Q: How does an antibody grip a site where exposed hydrophobic side chains lie among lysines, beside a polar loop bearing both kinds of charge? The target is the bacterial UPF0235 protein EDD80_10818.

Target sequence: MIQPHAEGVILFLHIQPGASTTEVAGLYGDSLKIRVHAPPVDGKANKALLDFLTKLFDVPRSRVQLLKGETGRKKSVLIRGISLPAAKAVLPEK

Starting antibody Fv: VH: EVQLVESGGGLVQPGGSLRLSCVASGLTVSDYSMSWVRQAPGKGLEWVSAIKRTGGYIYYSDSVKGRFTISRDSSMNTLYLQMDSLRVEDTAVYFCARLMEDVGEDGDSSGDGFDYWGQGTLVTVSS VL: QSVVTQPPSVSAAPGQKVTISCSGGSFSYPGNEASWYQQLPGTAPKLLIYDDKRRSSGIPDRFSGSKSGTSATLDITGLQTGDEADYYCGTFDIMIIRYVFGGGTKLTVL

Predicted structure:
């Protein structure tokens, strides 16, 4: 779900696009499941995801970077400038 | 049918510059993540640079960062590598490659791979 | 230098099996999937395996990949003389945000 990185933390996500709202939807295996209110076309779901994560973690957009999974549902996102304990406090415990 | 054709290689002195081009057909360069990979004579593959499909994220290996610039031109369907401040150790065949992301039946694949390659263009840096 | 290590050469007879390893701590990270490439003499590399174990289009099932711990492995069964080539592993290492290739392994079919 989450690992430390030299620049911050890495999130391992499983994305469900086309939802009515963008929200954290619990766990999916070792990943954080996120429903995304955007169609899975032209990068719209990726943009909505990254915008949501900036708000969720209260960080500038420039600190949120999609590293892997541009076209897939399994994604790796780097959140820069946040400690592992601080990032874990935002996420569900389960 | 996908083809990637590199050009612009040649002989250049240390400190010189070259611009490599990779003209694509059968795919639109701006729709995919694209990369340069090089191979010095008799040596292994070395990744050089990539430009990601979304967001325009650009990555460089440490050996070329600050000296090389990757770019693309959608109207010409072409990937570029501007190489400045060339060194003898930059001597290599330079390949243009597409970076694939596979989406499985339900979208659960996250693996990357370079699935289309050009023939390469030789860059020789020698005094 | 490569972050990941391959043996410089391997050999086996036609019809046999060969195993090529690719070792590095980077493979223990969940996001660092392995890929494998074949390079025949004088040609560009060709993708064999991605996502640790998935075969690229047109690759016969006698080529297989796996990853465990700090190692990725390419197995080639039913060796043919046409398999004689250099083989490279690769990964996008999310910890350094770089694509990395192994140093390559020359396969000789005797």
């Amino acid at each position: 779900m989450i690992q430390p990185h030299a620049e911050g933390v890495i999130l391992f996500l499983h994305i469900q696009p086309g939802a009515s709202t963008t929200e954290v939807a619990g766990l999916y295996g070792d990943s954080l499941k996120i429903r995304v209110h955007a169609p899975p076309v032209d990068g719209k779901a990726n943009k909505a995801l990254l915008d949501f994560l900036t708000k969720l973690f209260d960080v500038p957009r420039s600190r949120v970077q999609l590293l892997k999974g541009e076209t897939g549902r399994k994604k790796s996102v780097l959140i820069r400038g946040i400690s592992l304990p601080a990032a874990k406090a935002v996420l569900p415990e389960k | 049918e996908v083809q990637l054709v590199e050009s612009g290689g040649g002989l250049v002195q240390p400190g010189g510059s070259l611009r490599l081009s990779c003209v694509a057909s059968g795919l639109t360069v701006s729709d995919y993540s694209m990369s340069w990979v090089r191979q010095a004579p008799g040596k292994g593959l070395e990744w050089v640079s990539a430009i990601k499909r979304t967001g325009g994220y650009i990555y460089y290996s440490d050996s070329v960062k600050g000296r090389f610039t990757i770019s693309r031109d959608s109207s010409m369907n072409t990937l570029y590598l501007q190489m400045d401040s060339l060194r003898v150790e930059d001597t290599a065949v330079y390949f243009c490659a597409r970076l694939m992301e596979d989406v499985g039946e339900d979208g659960d694949s996250s693996g990357d791979g370079f699935d289309y390659w050009g023939q390469g263009t030789l860059v020789t840096v020698s005094s | 230098q490569s972050v990941v290590t391959q043996p410089p050469s391997v050999s086996a007879a036609p019809g046999q099996k060969v195993t090529i390893s690719c070792s590095g701590g980077s493979f223990s990270y969940p996001g660092n999937e392995a890929s494998w490439y074949q390079q025949l003499p004088g040609t560009a590399p060709k993708l064999l395996i991605y996502d640790d174990k998935r075969r690229s289009s047109g690759i016969p099932d006698r080529f297989s990949g796996s990853k465990s711990g700090t190692s990725a492995t390419l197995d080639i069964t039913g060796l043919q003389t046409g398999d004689e080539a250099d083989y490279y592993c690769g990964t996008f290492d999310i910890m350094i945000i770089r694509y990395v290739f192994g140093g390559g392994t020359k396969l000789t079919v005797l």

A: It has to cover the nonpolar surface while leaving charged groups with partners or water. Every structure and binding effect discussed here is predicted by computation, and none is measured in a laboratory. Numbering is sequential along each chain, with the antibody's chains marked VH and VL.

Q: What does VL isoleucine 94 to leucine do?

A: Predicted affinity rises, and this mutant becomes the baseline. Both versions of this CDR-L3 residue touch target Phe12 and Lys68 and hydrogen-bond to His5 through the backbone. Leucine trades target Ile10 for Leu67 and Ser76, suggesting that branching farther from the backbone fits these strands better.

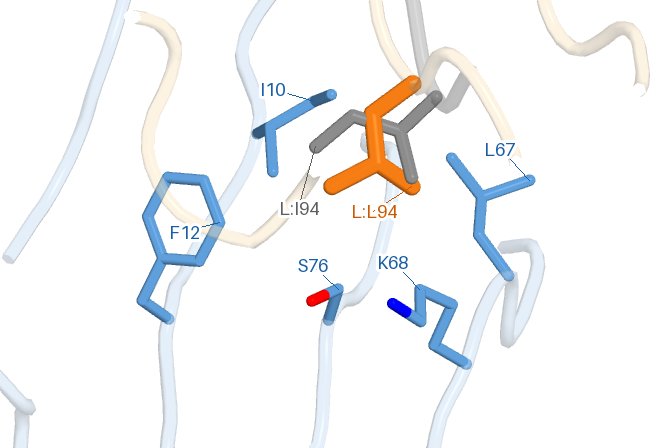
VL isoleucine 94 to leucine, old side chain gray and new orange, with target Ile10, Phe12, Leu67, Lys68 and Ser76 in blue. Each close-up shows one of several predicted models, with close polar atoms joined by dashes; the description keeps to bonds found in a majority of the models.

Q: What about VH arginine 53 and tyrosine 59 both to phenylalanine, with VL tyrosine 29 to aspartate and leucine 94 to isoleucine?

A: That scores far below the baseline. VH Phe53 reaches target Gly43 and Glu70, but VH Phe59 lacks the hydroxyl that bonded to target Gln65. VL Asp29 leaves target Ile10, and VL Ile94 loses the His5 bond. Undoing the leucine probably contributes, though the four effects cannot be separated.

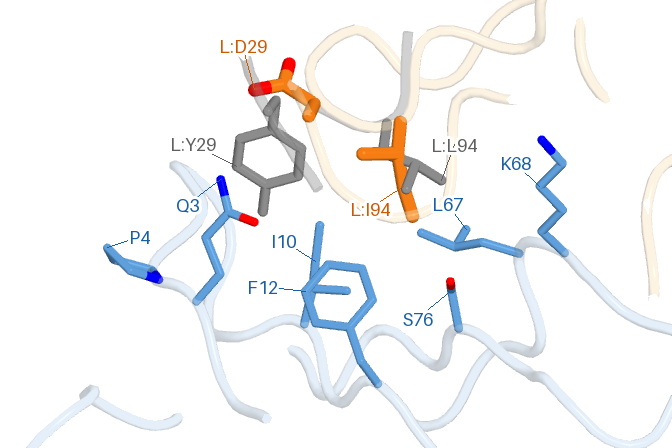
VL leucine 94 to isoleucine and tyrosine 29 to aspartate, with target Ile10, Phe12 and Leu67.

Q: And VH glutamate 101 to serine?

A: It is predicted to be harmless, but is not kept. In CDR-H3, the glutamate hydrogen-bonds to target Thr71 and the Glu70 backbone while sitting near Glu70's negative charge. Serine simply rests against Thr71, so lost bonds and relieved repulsion may cancel.

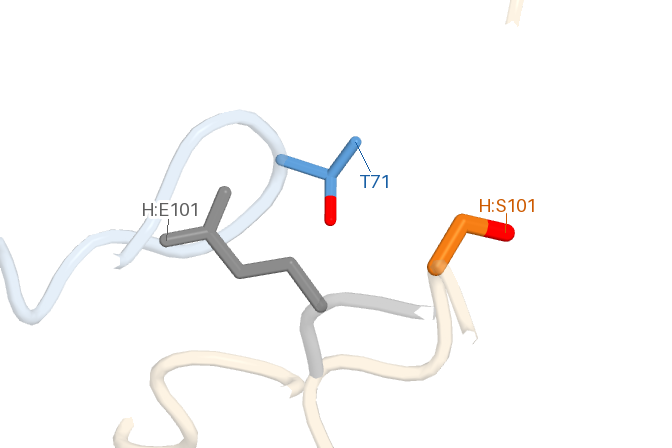
VH glutamate 101 to serine beside target Thr71, with the old binder overlaid on the new pose.

Q: How does VH lysine 52 to serine fare?

A: Predicted affinity holds about steady, and the baseline stays. This CDR-H2 lysine lies against target Glu70, which serine hardly reaches. Despite the opposite charges, that contact seems to contribute little.

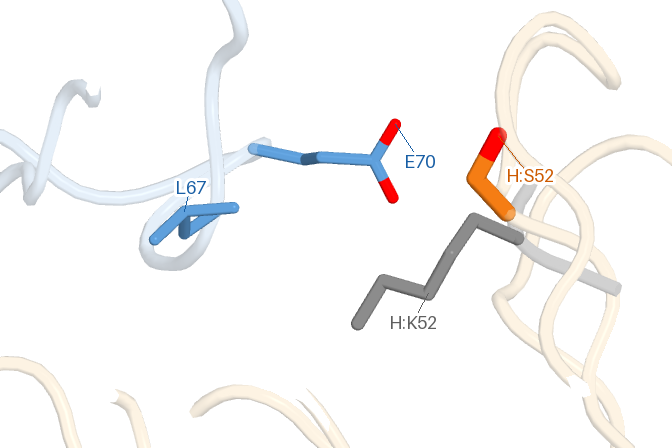
VH lysine 52 to serine, with target Leu67 and Glu70.

Q: What of VH tyrosine 57 to valine?

A: The mutant scores about level with the baseline and is set aside. Valine gives up most of the ring's contact with target Gln65, which suggests that an aromatic side chain is optional here.

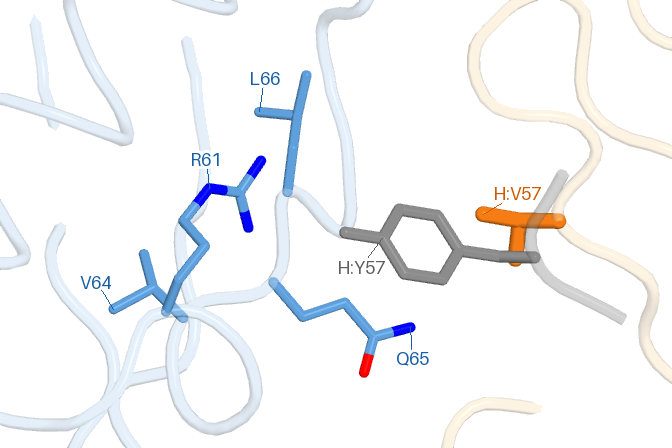
VH tyrosine 57 to valine, with target Gln65 and Leu66.

Q: Suppose VH tyrosine 57 goes to tryptophan, aspartate 108 to lysine and aspartate 112 to arginine, with VL phenylalanine 92 to tyrosine?

A: Predicted affinity falls sharply. VH Trp57 adds contact with target Arg80, but VH Lys108 loses the hydrogen bond to target His14, and VL Tyr92 largely withdraws from target Leu67 and Lys68. VH Lys108 and Arg112 also bring positive charges against target Lys74 and Lys68, a plausible source of repulsion.

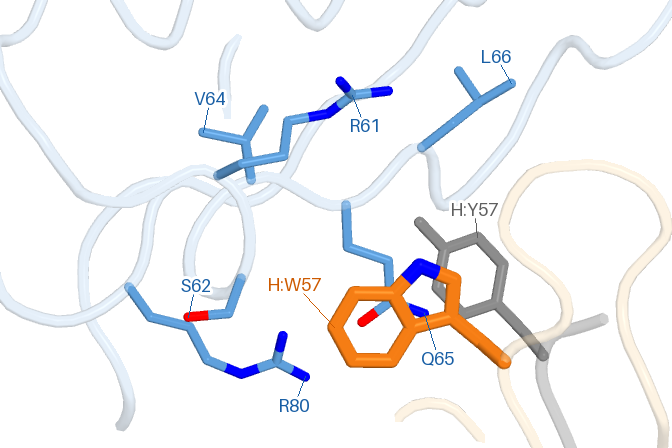
VH tyrosine 57 to tryptophan, with target Gln65 and Arg80.

Q: Within VH, what about arginine 53 to valine, glycine 55 to aspartate, serine 109 to glycine and serine 110 to tyrosine?

A: This mutant scores above the baseline and replaces it. In CDR-H2, Val53 makes a backbone hydrogen bond to target Glu70, and Asp55 forms a new salt bridge with target Arg61. In CDR-H3, Gly109 only grazes the target, while Tyr110 lies against target Lys68, Lys74 and Lys75, where serine made little contact. An aromatic ring suits the long hydrocarbon stems of lysines, although no single substitution can take the credit.

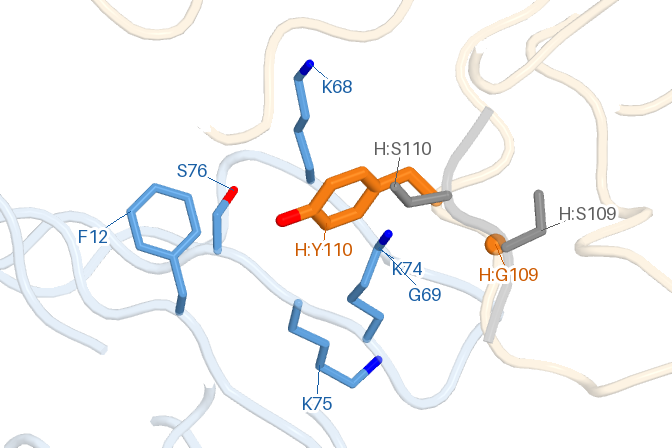
VH serine 110 to tyrosine and serine 109 to glycine, with target Lys68, Lys74 and Lys75.

Q: What follows from VH valine 103 to methionine and tyrosine 110 to glutamine, with VL asparagine 32 and phenylalanine 92 both to serine?

A: The set is predicted to be very harmful. VH Met103 loses valine's hold on target Thr71 and Gly72, and VH Gln110 covers only Lys74 of the three target lysines, though its backbone bonds to Lys68. VL Ser92 gives up target Leu67, while VL position 32 stays peripheral. Reduced nonpolar coverage is a likely cause.

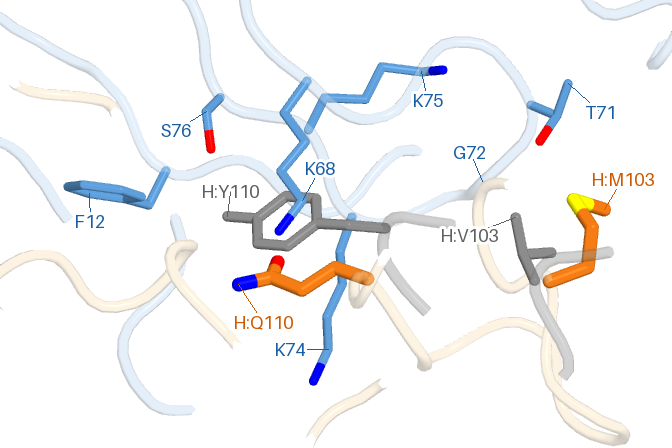
VH tyrosine 110 to glutamine and valine 103 to methionine, with target Lys68, Thr71, Gly72 and Lys74.

Q: And VH tyrosine 57 to asparagine, valine 103 to histidine and tyrosine 110 to tryptophan, plus VL glycine 31 to methionine?

A: It scores below the baseline. VH His103 adds hydrogen bonds to target Thr71 and Gly72, and VL Met31 reaches target Phe12. However, VH Asn57 scarcely meets target Gln65, VH Trp110 retains only target Lys74, and the VH Asp55 salt bridge disappears. The losses apparently outweigh the gains.

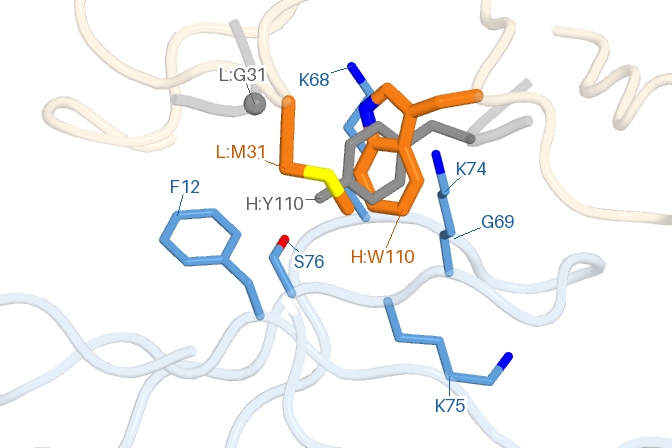
VH tyrosine 110 to tryptophan and VL glycine 31 to methionine, with target Phe12, Lys68 and Lys74.

Q: How about VH serine 33 to threonine and valine 53 to alanine, with VL glutamate 33 to glycine and leucine 94 to arginine?

A: Predicted affinity falls steeply, and the modelled complex is too uncertain to show new contacts. In the baseline, both VH residues hydrogen-bond to target Glu70, and VL Glu33 pairs with target Lys74. VL Leu94 occupies a largely hydrophobic patch beside target Lys68, where arginine might be unwelcome, but that is conjecture.

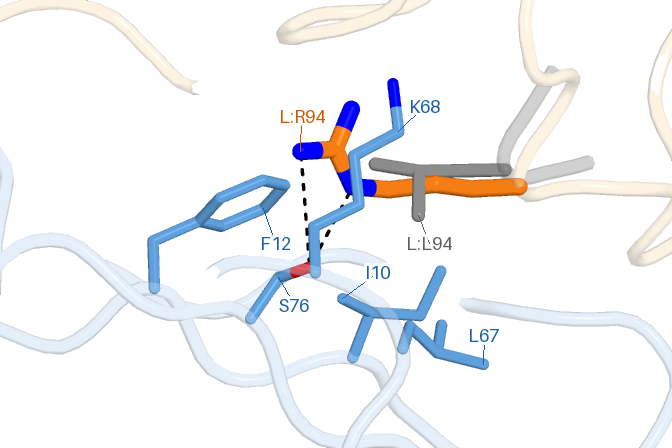
VL leucine 94 to arginine, with target Phe12, Leu67 and Lys68.

Q: What happens with VH glutamate 101 to tyrosine and aspartate 112 to glycine, alongside VL asparagine 32 to serine and glutamate 33 to aspartate?

A: The mutant scores far below the baseline. VH Tyr101 gains a hydrogen bond to target Asp42, but VH Gly112 loses the salt bridge to target Lys68. VL Asp33 pairs with that lysine instead of Lys74, and VL Ser32 remains marginal. Having one less acid near these lysines may be costly.

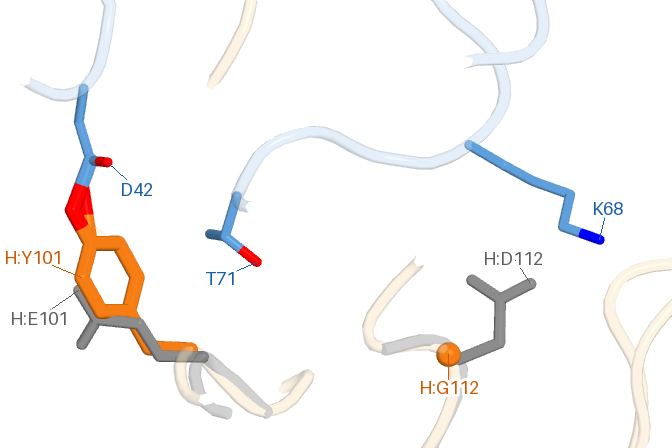
VH glutamate 101 to tyrosine and aspartate 112 to glycine, with target Asp42, Lys68 and Thr71.

Q: Take VH valine 103 to alanine, aspartate 108 to histidine and tyrosine 110 to threonine, with VL phenylalanine 92 to glutamine. What then?

A: Together they are predicted to be strongly harmful. VH Ala103 barely reaches target Thr71 and Gly72, VH Thr110 keeps only target Lys74, and VL Gln92 loses target Leu67. VH His108 touches target His14 and Tyr28 without aspartate's hydrogen bond. The interface seems to thin in several places at once.

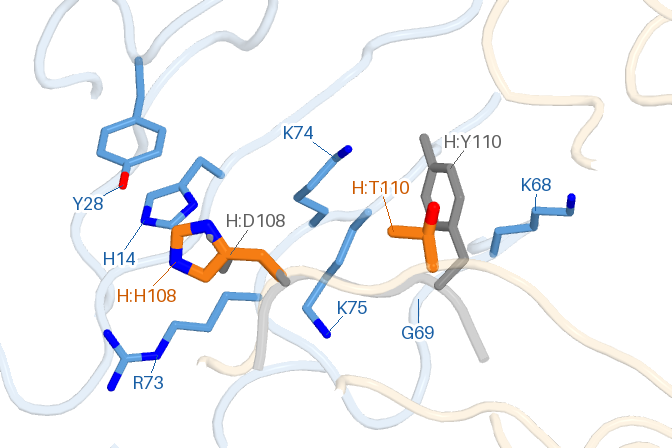
VH tyrosine 110 to threonine and aspartate 108 to histidine, with target His14, Tyr28 and Lys74.

Q: What about VH tyrosine 59 to phenylalanine and tyrosine 110 to tryptophan, with VL phenylalanine 92 to serine?

A: Predicted affinity falls. VH Trp110 keeps the lysine contacts and extends to target Phe12 and Ser76. Yet VH Phe59 cannot hydrogen-bond to target Gln65, and VL Ser92 has no lasting contact, losses that the larger ring apparently fails to offset.

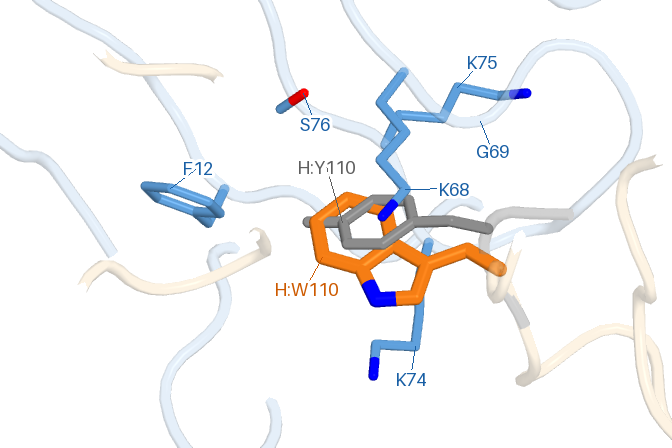
VH tyrosine 110 to tryptophan, with target Phe12, Lys68, Lys74, Lys75 and Ser76.

Q: And VH glycine 109 to serine and tyrosine 110 to aspartate, with VL leucine 94 to isoleucine?

A: This scores far below the baseline. VH Ser109 stays clear of the target, VH Asp110 touches only target Lys74, and VL Ile94 swaps target Ser76 for Ile10. Hydrogen bonds from VH Ser33 and Gly107 to the target loop also vanish. Aspartate forms no salt bridge here, so opposite charge alone may not replace the ring.

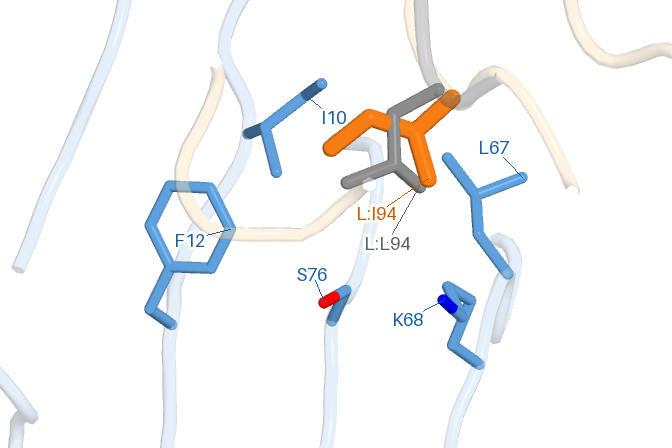
VL leucine 94 to isoleucine, with target Ile10, Phe12 and Ser76.

Q: In VH, what do tyrosine 57 to threonine, aspartate 106 to tyrosine and tyrosine 110 to tryptophan do?

A: They bring a large fall in predicted affinity. VH Trp110 again spreads to target Phe12, but VH Thr57 only brushes target Gln65, and VH Tyr106 loses a backbone bond to target Arg73. VH Asp55 and Asp112 both lose their salt bridges, with Asp55 now near the like charge of target Glu70. Poorer charge pairing could explain the result.

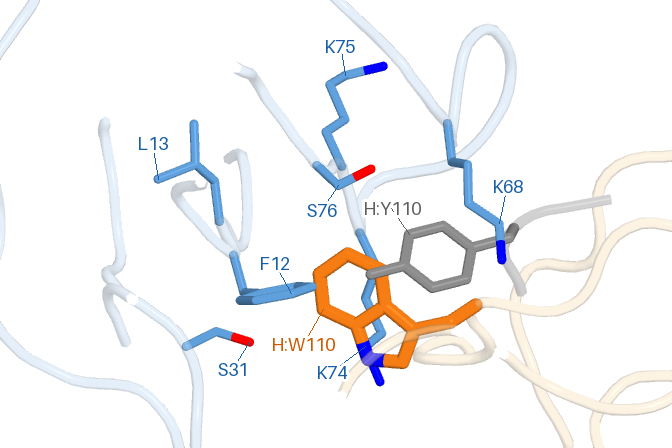
VH tyrosine 110 to tryptophan, with target Phe12, Lys74, Lys75 and Ser76.

Q: How does VL arginine 98 to glutamine compare?

A: It is predicted to be harmless, and the baseline is unchanged. Neither side chain at this CDR-L3 position keeps in contact with the target, which fits the lack of effect.

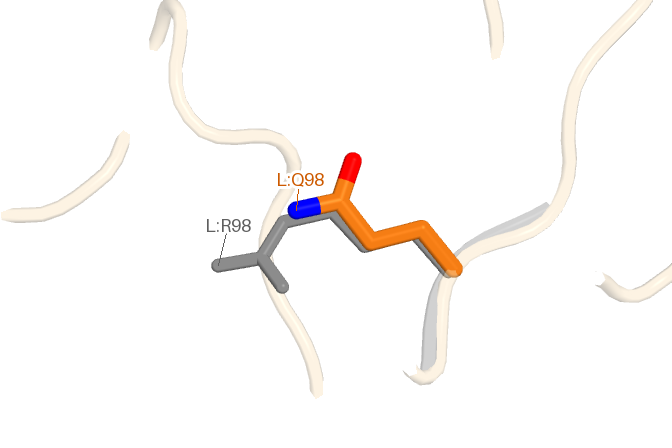
VL arginine 98 to glutamine, with no target residue near enough to draw.

Q: What of VH methionine 100 to threonine, with VL tyrosine 29 to asparagine and glycine 31 to isoleucine?

A: The combination is predicted to be helpful and becomes the baseline. VH position 100 and VL position 29 have little contact before or after. In CDR-L1, Ile31 exchanges glycine's backbone bond to target Lys68 for contact with target Gln3 and Phe12, while VL Pro30 leaves Phe12. Better cover for that ring is a plausible reason, though the substitution is not isolated.

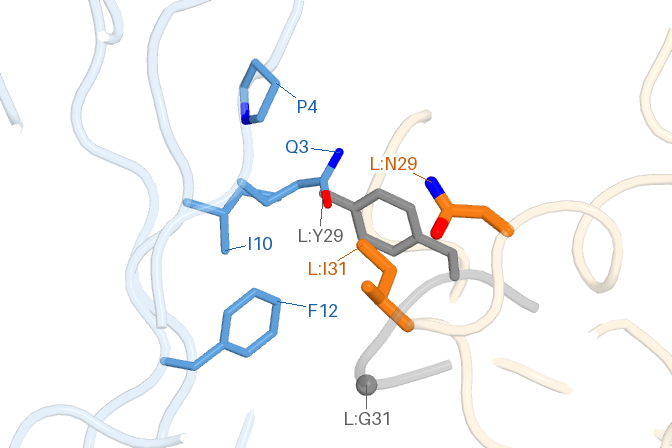
VL glycine 31 to isoleucine and tyrosine 29 to asparagine, with target Gln3, Pro4, Ile10 and Phe12.

Q: And VH tyrosine 110 to glycine, with VL isoleucine 31 to tyrosine and isoleucine 97 to methionine?

A: Predicted affinity is about the same, and the mutant is not adopted. VH Gly110 surrenders most of the lysine contact, while VL Met97 still meets target Leu67. VL Tyr31 keeps target Gln3 and Phe12 and bonds to the Met1 backbone, and VL Glu33 gains salt bridges to target Lys68 and Lys74. These gains may compensate for the missing ring.

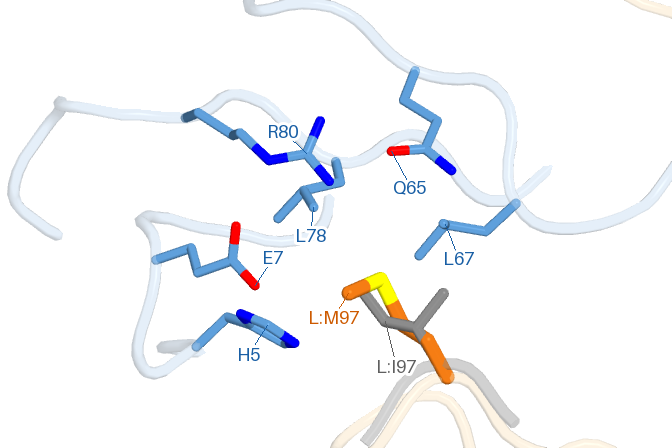
VL isoleucine 97 to methionine, with target His5, Leu67 and Leu78.

Q: Which design comes out best overall?

A: The baseline with VH Val53, Asp55, Thr100, Gly109 and Tyr110 and VL Asn29, Ile31 and Leu94, which scores far above the start in the predictions.

Its sequence: VH: EVQLVESGGGLVQPGGSLRLSCVASGLTVSDYSMSWVRQAPGKGLEWVSAIKVTDGYIYYSDSVKGRFTISRDSSMNTLYLQMDSLRVEDTAVYFCARLTEDVGEDGDGYGDGFDYWGQGTLVTVSS VL: QSVVTQPPSVSAAPGQKVTISCSGGSFSNPINEASWYQQLPGTAPKLLIYDDKRRSSGIPDRFSGSKSGTSATLDITGLQTGDEADYYCGTFDLMIIRYVFGGGTKLTVL

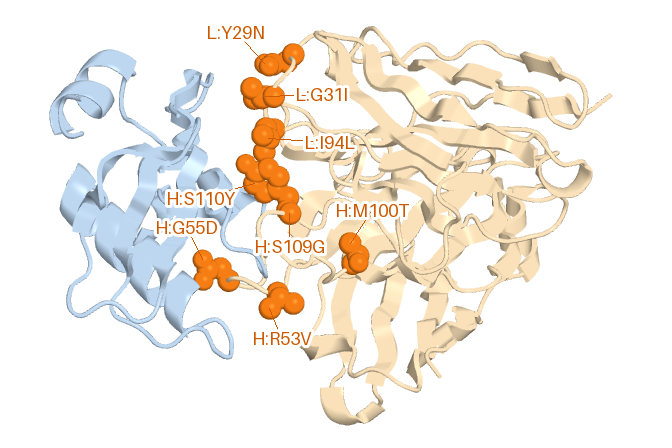
The whole final complex, target pale blue and binder pale orange, with side chains that differ from the start as orange spheres.

Q: So what does this target want from a binder?

A: The predictions favor hydrophobic cover over target Phe12, Leu67 and the stem of Lys68, supplied by VL Ile31, Phe92, Leu94 and Ile97. Leucine at VL position 94 is the only gain shown in isolation, and every mutant replacing VL Phe92 scores lower, always with other substitutions present.

Around that patch, they favor acids facing the target's basic residues: VH Asp55 at Arg61, VH Asp108 at Arg73 and VH Asp112 at Lys68. VH Tyr110 suits the lysine cluster, though one combination does as well without it. Hydrogen bonds tie VH Ser33 and Thr54 to target Glu70 and VH Tyr59 to target Gln65, while VH Val103 rests on the target loop.

VH positions 52, 57 and 101 and VL position 98 each tolerate a smaller residue. The combined mutants argue against placing positive charges beside the target's lysines, putting polar residues on its hydrophobic patch, or giving up salt bridges and hydrogen bonds for a larger ring.